# Fitting a minibinder to a bacterial metallopeptidase

The target is a metallopeptidase family protein from Gammaproteobacteria. Its site spans helices and loops, where nonpolar side chains lie among charged ones. All structures and binding effects described here come from computation, not experiment.

Target sequence: MDNAEFDDLVAAVLADLPPWVREALQQLTVLVEDEPGAEVPGGARDLLGIYIGTPLTEREATYAGQLPDVIYIYRGPHLDLGLPPQALREEIARTVLHEVAHYFGLDDDYLEREGWG

Starting 66-residue binder: MKVYLVKVGDQFAPMSESLAEKARKRYPNVEVEVEETSDEMMEVINSGLTEEQQEKYIEKLGAKLQ

Structure prediction before any mutation:
């Protein structure tokens, strides 16, 4: 899958997300990059995505939207999973929702660790 | 599954039914809208918070839940 095909797949994934997720995404910038870069503290290279911004739980009453909220989707790490197209589509959706959850202030460690149910 | 969209200022916080009930108990006048969503997306929203973390989450949102 080349870069343009991956980027088209991301766009299709975003368009198919539930209305409440798509509404949240209107408050965010979504960027597709080849690999994690300087925006990632500690230089992790296998991240599927990251949210950079001020989560809702960290906003003070005087918050003025000083910095854009950005979700990065990493092309290389997704392609490295070796998934068939339908499973890759689902994985991209999971990455997006995971980072949107960080925008809402949900803790990354607990989102991955327990599988509460 | 149902996601509970709890109004927080001009935004919303997506919650499970039980978390939304905790928010309403603490802030009885909070506005909530309900939408259908997939079980998978609800699992992402729900799986990360212990009871103590749920209470802190509501407290951190509290200035905007009123």
């Amino acid at each position: 899958m080349d870069n343009a095909e991956f980027d088209d797949l991301v766009a299709a994934v975003l368009a198919d997300l539930p209305p409440w997720v798509r509404e949240a995404l209107q408050q965010l910038t979504v960027l597709v990059e080849d690999e994690p870069g300087a925006e990632v503290p500690g230089g992790a290279r296998d991240l599927l995505g990251i949210y950079i911004g001020t989560p809702l739980t960290e906003r003070e009453a005087t918050y003025a939207g000083q910095l854009p909220d950005v979700i990065y989707i990493y092309r290389g790490p997704h392609l490295d999973l070796g998934l068939p197209p339908q499973a890759l589509r689902e994985e991209i959706a999971r990455t997006v929702l995971h980072e949107v959850a960080h925008y809402f202030g949900l803790d990354d460690d607990y989102l991955e660790r327990e599988g509460w149910g | 599954m149902k996601v509970y969209l709890v109004k927080v200022g001009d935004q919303f916080a997506p919650m499970s039914e039980s978390l939304a009930e905790k928010a309403r108990k603490r802030y009885p006048n909070v506005e909530v809208e309900v939408e259908e969503t997939s079980d998978e997306m609800m699992e992402v929203i729900n799986s990360g918070l212990t009871e103590e973390q749920q209470e802190k989450y509501i407290e951190k949102l509290g200035a905007k839940l009123q």

Each variant is built on and compared with the working design, the best so far.

## Variant 1: E33R

Binder Glu33, on strand 3, has no steady target contact. Does E33R improve or spoil predicted binding?

It improves it, and the change is kept. Arg33 finds no steady partner either, and binder Phe12 loses target Trp20, Glu23 and Phe104, so the contacts leave the gain unexplained.

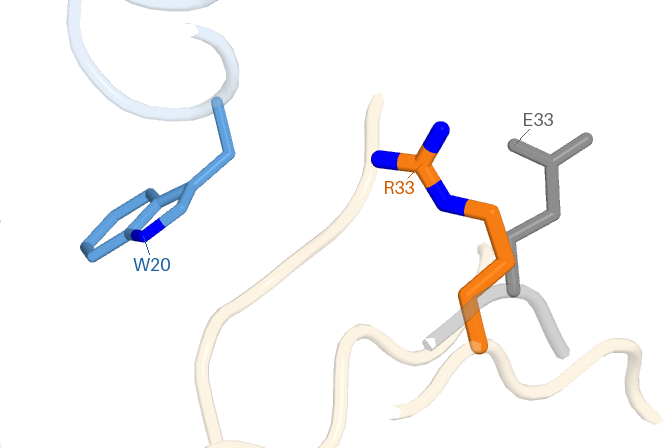
E33R near target Trp20, with the old side chain gray, the new one orange and the target blue. Throughout, dashed lines are the polar contacts of just the one model drawn; the text follows the consensus of the predictions, so the two can differ.

## Variant 2: M41I

Binder Met41, in helix 2, rests against target Pro18 and Leu97. Is M41I predicted to bind more tightly?

Yes, and it joins the working design. Ile41 keeps both partners and adds target Trp20, while binder Phe12 now meets target Trp20, Glu23 and Ala24. A branched nonpolar side chain probably fits this patch more snugly.

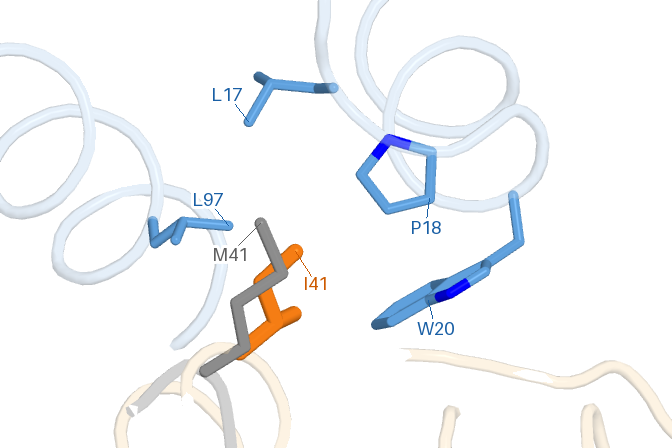
M41I among target Leu17, Pro18, Trp20 and Leu97.

## Variant 3: T37Y, I41F, S47F

Binder Thr37, on strand 3, hydrogen-bonds to target Trp20. In binder helix 2, Ile41 touches target Pro18, Trp20 and Leu97, while Ser47 has no steady partner. Do these changes help the modelled binder stick?

No, it fares far worse and is dropped. No reliable pose emerges. The aromatic rings may crowd target Trp20, though none can be blamed individually.

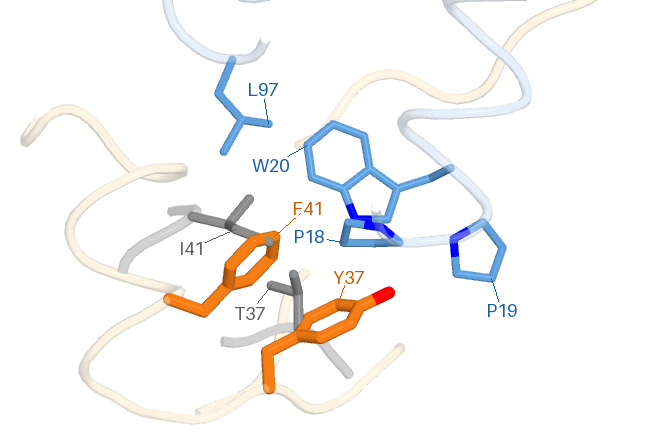
I41F and T37Y near target Pro18, Trp20 and Leu97.

## Variant 4: Q11N, K56Y, Y57I

Binder Gln11, on strand 2, hydrogen-bonds to target Gln27 and Tyr103. In binder helix 3, Lys56 grazes target Gly115, while Tyr57 lies against target Thr57, Gly105 and Leu106 and hydrogen-bonds to the Phe104 backbone. What is the computed verdict?

Strongly detrimental, so the working design stands. The binder's placement becomes uncertain, perhaps because hydrogen bonds are disrupted at both Gln11 and Tyr57.

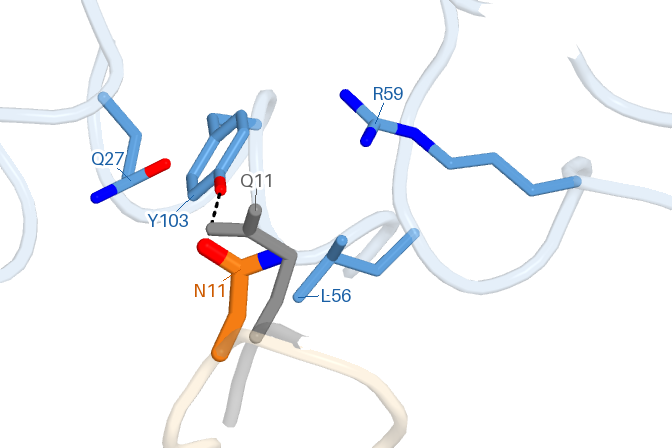
Q11N near target Gln27, Leu56, Arg59 and Tyr103.

## Variant 5: R33F, L49Y

Binder Arg33 by now forms a salt bridge with target Glu23, and binder loop residue Leu49 touches target Leu111. What happens to predicted affinity?

It falls steeply, and neither change is kept. Phe33 has no steady partner, Tyr49 meets target Leu106, and the pose shifts, with binder Ile45 leaving target Leu97 and Ala101. The lost charge pair or the bulkier loop could be responsible.

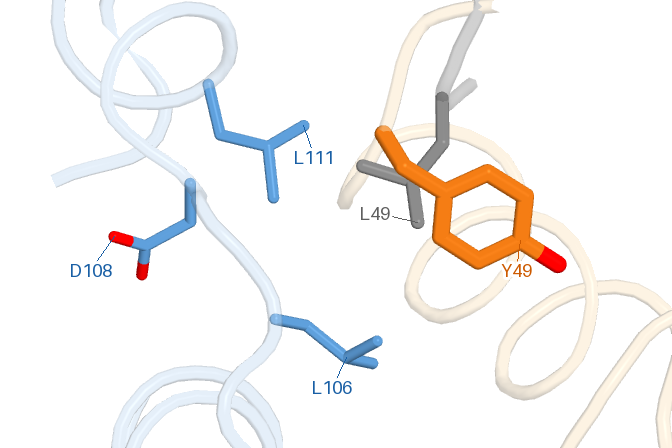
L49Y near target Leu106, Asp108 and Leu111.

## Variant 6: K64E

Binder Lys64, in the terminal loop, leans on target Arg59 and hydrogen-bonds to its backbone. Does predicted binding survive K64E intact?

No, it weakens greatly, and Lys64 stays. Glu64 holds no steady contact, and binder Phe12 loses target Trp20, Glu23 and Ala24. A likely cause is that glutamate's side chain cannot donate the hydrogen bond.

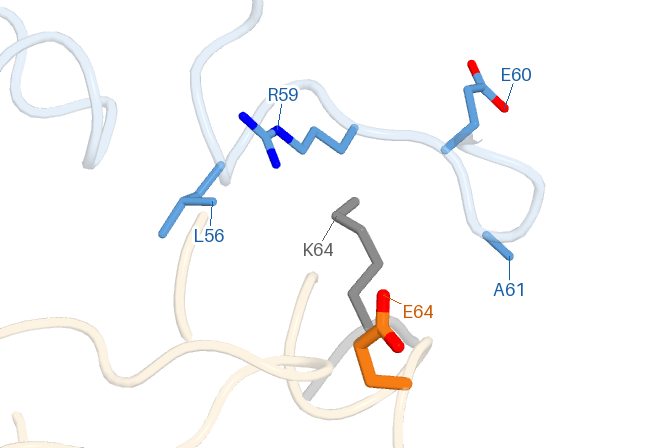
K64E near target Arg59, Glu60 and Ala61.

## Variant 7: E35V

Binder Glu35, on strand 3, only brushes target Pro19 and Trp20. Does E35V help or harm predicted binding?

It harms it badly and is discarded. The model finds no dependable pose, which such faint original contacts do not explain.

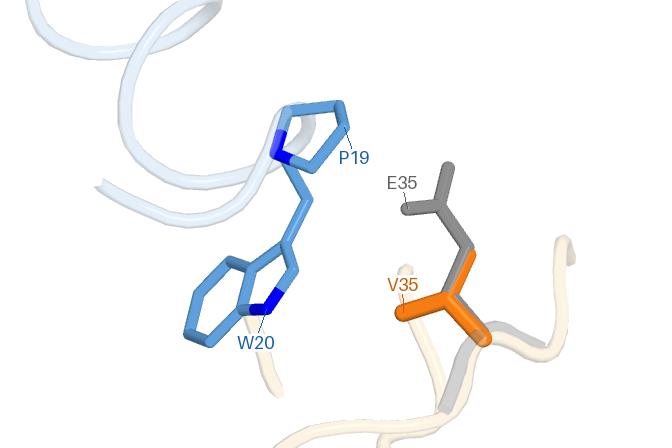
E35V beside target Pro19 and Trp20.

## Variant 8: Q11N, T37I, K60I

Binder Gln11 hydrogen-bonds to target Gln27 and Tyr103, and binder Thr37 to target Trp20. Binder Lys60, in helix 3, touches target Thr57 and forms a salt bridge with Glu58. Is tighter binding expected?

No, far weaker, and the variant is set aside. Its pose is unresolved. Disturbing several polar links at once may be the cause.

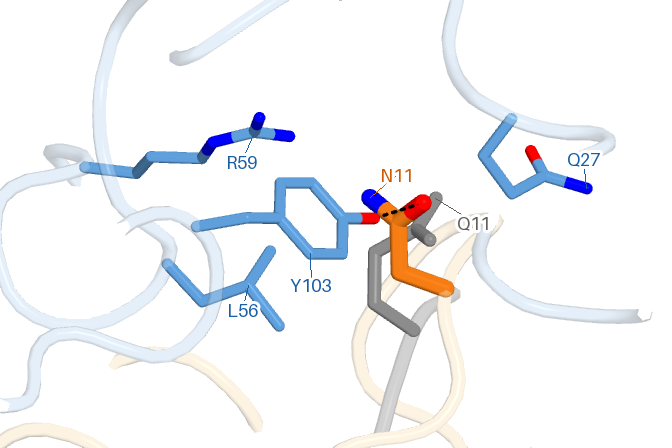
Q11N beside target Gln27, Leu56, Arg59 and Tyr103.

## Variant 9: E35F

Binder Glu35 skims target Pro19 and Trp20. Does E35F make the modelled binder stick better?

No, far worse, so Glu35 remains. Again no trustworthy pose appears. With valine and phenylalanine both failing, charge or polarity may matter here, although the contacts do not show why.

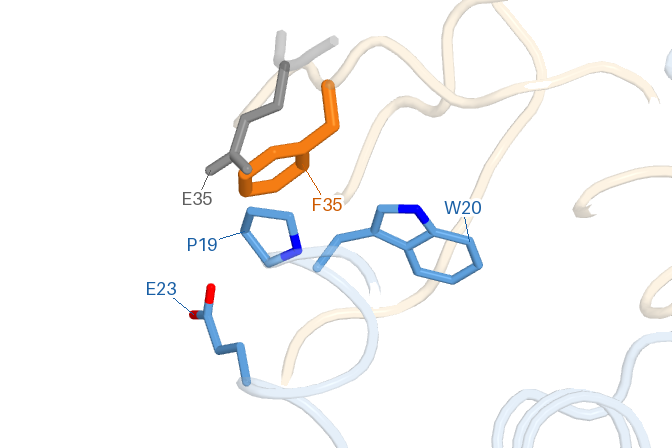
E35F near target Pro19, Trp20 and Glu23.

## Variant 10: I41T

Binder Ile41 nestles against target Pro18, Trp20 and Leu97. What is the computed verdict on I41T?

Highly detrimental, so Ile41 stays. Thr41 keeps the same partners, but the pose moves: binder Leu49 gains target Leu106, and binder Phe12 loses target Trp20, Glu23 and Ala24. Threonine is probably too small and polar for this patch.

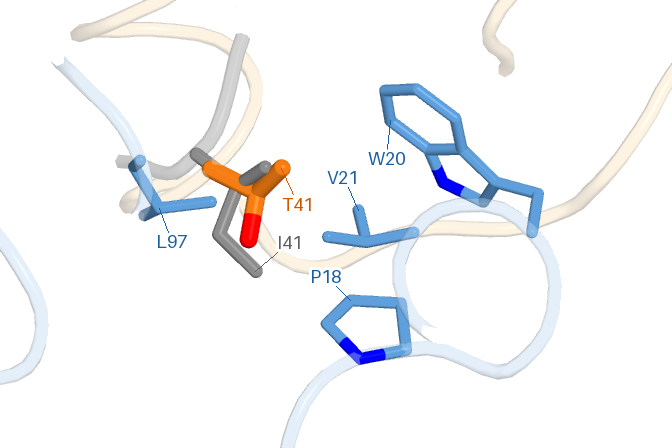
I41T among target Pro18, Trp20, Val21 and Leu97.

## Variant 11: K56E, K64N

Binder Lys56 grazes target Gly115, and binder Lys64 touches target Arg59 and bonds to its backbone. How does predicted affinity respond?

It rises, and both changes carry forward. Glu56 rests against target Trp116, and Asn64 preserves the backbone hydrogen bond, suggesting that position 64 needs a donor more than a charge. Neither change can be credited alone.

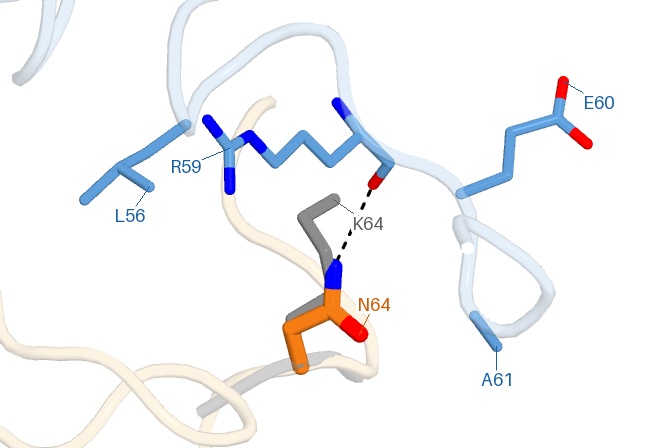
K64N near target Arg59, Glu60 and Ala61.

## Variant 12: V44I, N46M, Q53K

In binder helix 2, Val44 touches target Leu97 and Asn46 has no steady partner. Binder Gln53, in helix 3, brushes target Leu111. Does predicted binding survive these changes?

Yes, and it improves, making this the working design. Ile44 keeps target Leu97, Met46 reaches target Leu106, and Lys53 meets target Asp108 and forms a salt bridge with Glu112. Binder Gly48 and Thr50 gain hydrogen bonds to target Asp108. Added packing, charge pairing and loop bonding may all contribute.

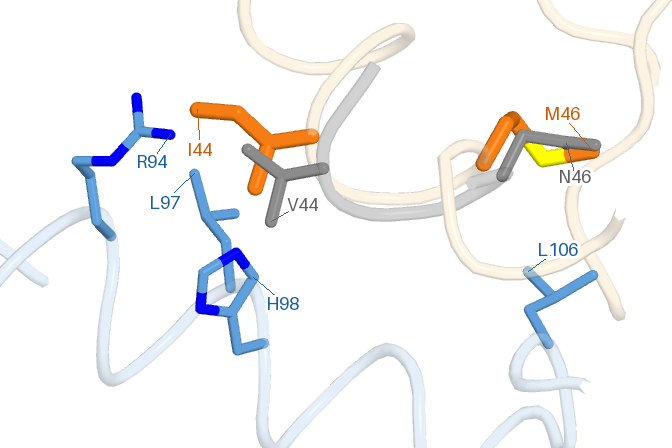
V44I and N46M near target Arg94, Leu97, His98 and Leu106.

## Variant 13: Q11D

Binder Gln11 hydrogen-bonds to target Gln27 and Tyr103 and touches Leu56. Does Q11D improve or spoil predicted binding?

It spoils it severely and is dropped. Asp11 keeps target Leu56 and Tyr103 and gains a salt bridge with Arg59, but loses Gln27. The binder shifts, its Val3 and Pro14 leaving target Trp20. Glutamine's longer reach may matter, consistent with the variants containing Q11N.

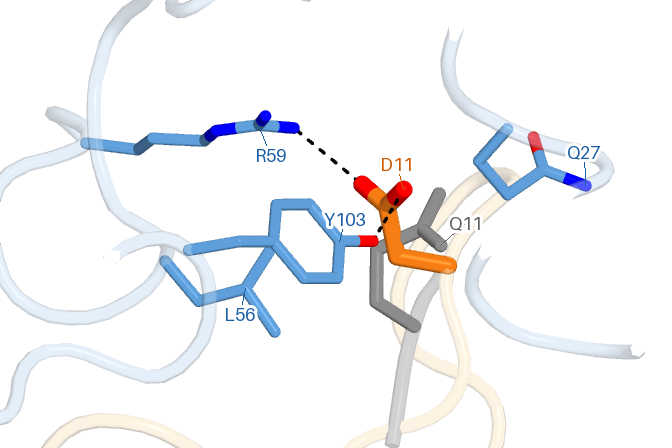
Q11D near target Gln27, Leu56, Arg59 and Tyr103.

## Variant 14: K53I, K60R, L61M

Along binder helix 3, Lys53 pairs with target Glu112, Lys60 now touches target Thr57 and Leu111, and Leu61 covers target Leu56 and Thr57. Is this variant predicted to bind more tightly?

No, far less tightly, and the working design stands. No convincing pose is found. Removing the salt bridge is one possible cause, but the changes cannot be separated.

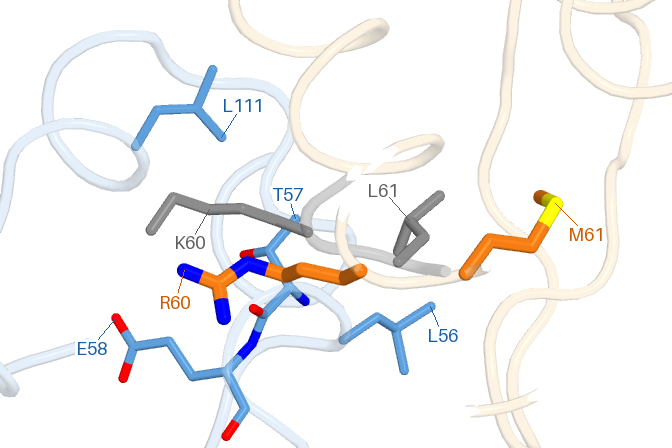
K60R and L61M, laid onto the earlier design's pose, near target Leu56, Thr57, Glu58 and Leu111.

## Variant 15: L5F, F12R, E56Y

Binder Leu5, on strand 1, touches target Trp20. Binder Phe12, on strand 2, now only skims target Glu23, Leu56 and Phe104, and binder Glu56 grazes target Leu111. Do these changes help the modelled binder stick?

No, it does far worse, and none is kept. Phe5 retains target Trp20, Arg12 forms a salt bridge with target Glu23, and Tyr56 meets target Thr57. However, the pose shifts: binder Val3 and Pro14 lose target Trp20, and binder Gln11 its bond to target Gln27. These losses probably outweigh the gains.

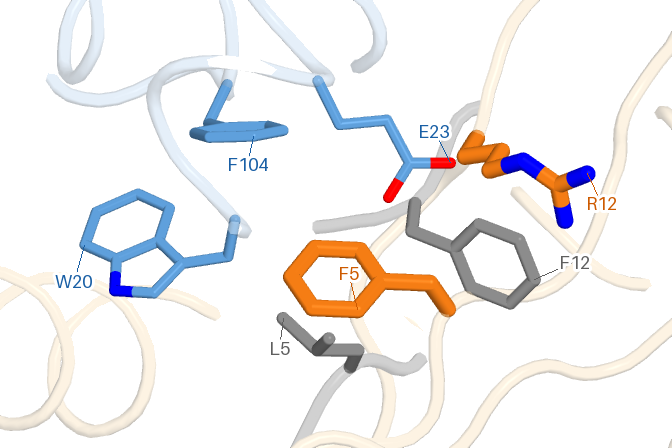
F12R and L5F near target Trp20, Glu23 and Phe104.

## Variant 16: F12I, Y57L, A63W

Binder Phe12 skims target Glu23, Leu56 and Phe104. Binder Tyr57 bonds to the target's Phe104 backbone, and binder loop residue Ala63 brushes target Ala61. What is the computed verdict?

Very detrimental, so the variant is discarded. Ile12 meets target Glu23 and Ala24, Leu57 meets target Leu56 and Thr57, and Trp63 covers target Arg59 through Ala61. The binder moves, its Val3 leaving target Trp20 and its Gln11 leaving target Gln27. Losing tyrosine's hydrogen bond may contribute.

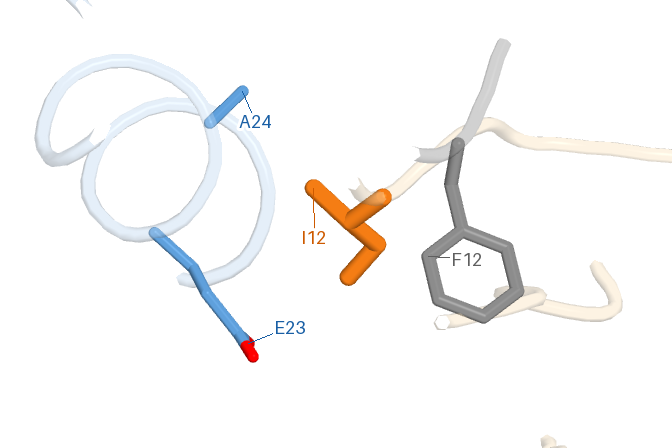
F12I beside target Glu23 and Ala24.

## Variant 17: L49R

Binder Leu49 now lies against target Leu106, their backbones hydrogen-bonded. Does predicted binding survive L49R intact?

No, it weakens, and Leu49 stays. Arg49 still touches target Leu106 and bonds to the Gly105 and Leu106 backbone, but binder Gly48 and Thr50 lose their bonds to target Asp108, apparently a poor trade.

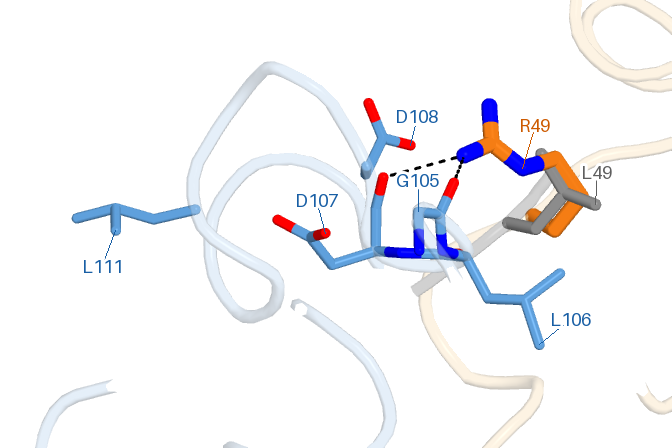
L49R near target Gly105, Leu106 and Asp108.

## What this target wants

The best design is variant 12, carrying E33R, M41I, V44I, N46M, Q53K, K56E and K64N. Its interface is confidently modelled, and it is predicted to bind far better than the start.

Final sequence: MKVYLVKVGDQFAPMSESLAEKARKRYPNVEVRVEETSDEIMEIIMSGLTEEKQEEYIEKLGANLQ

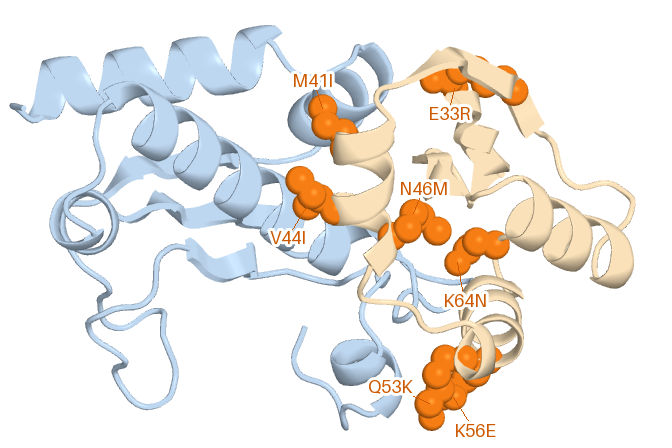
The final complex, with the target pale blue, the binder pale orange and side chains differing from the start as orange spheres.

The predictions favor nonpolar cover over target Pro18, Trp20 and Leu97, supplied by binder Val3, Leu5, Pro14 and isoleucines 41, 44 and 45. Binder Met46, Leu49 and Tyr57 similarly surround target Leu106.

Around these patches, they favor well-placed hydrogen bonds: binder Gln11 to target Gln27 and Tyr103, binder Thr37 to target Trp20, binder Gly48 and Thr50 to target Asp108, and binder Tyr57 and a donor at 64 to the target backbone. Positive side chains at binder 33 and 53 complement target Glu23 and Glu112. Several of these preferences rest on contacts or combined changes alone.

In the binder, the predictions disfavor shortening Gln11, making Glu35 nonpolar, and placing threonine at 41, arginine at 49 or glutamate at 64. New contacts tend not to pay when established ones are displaced.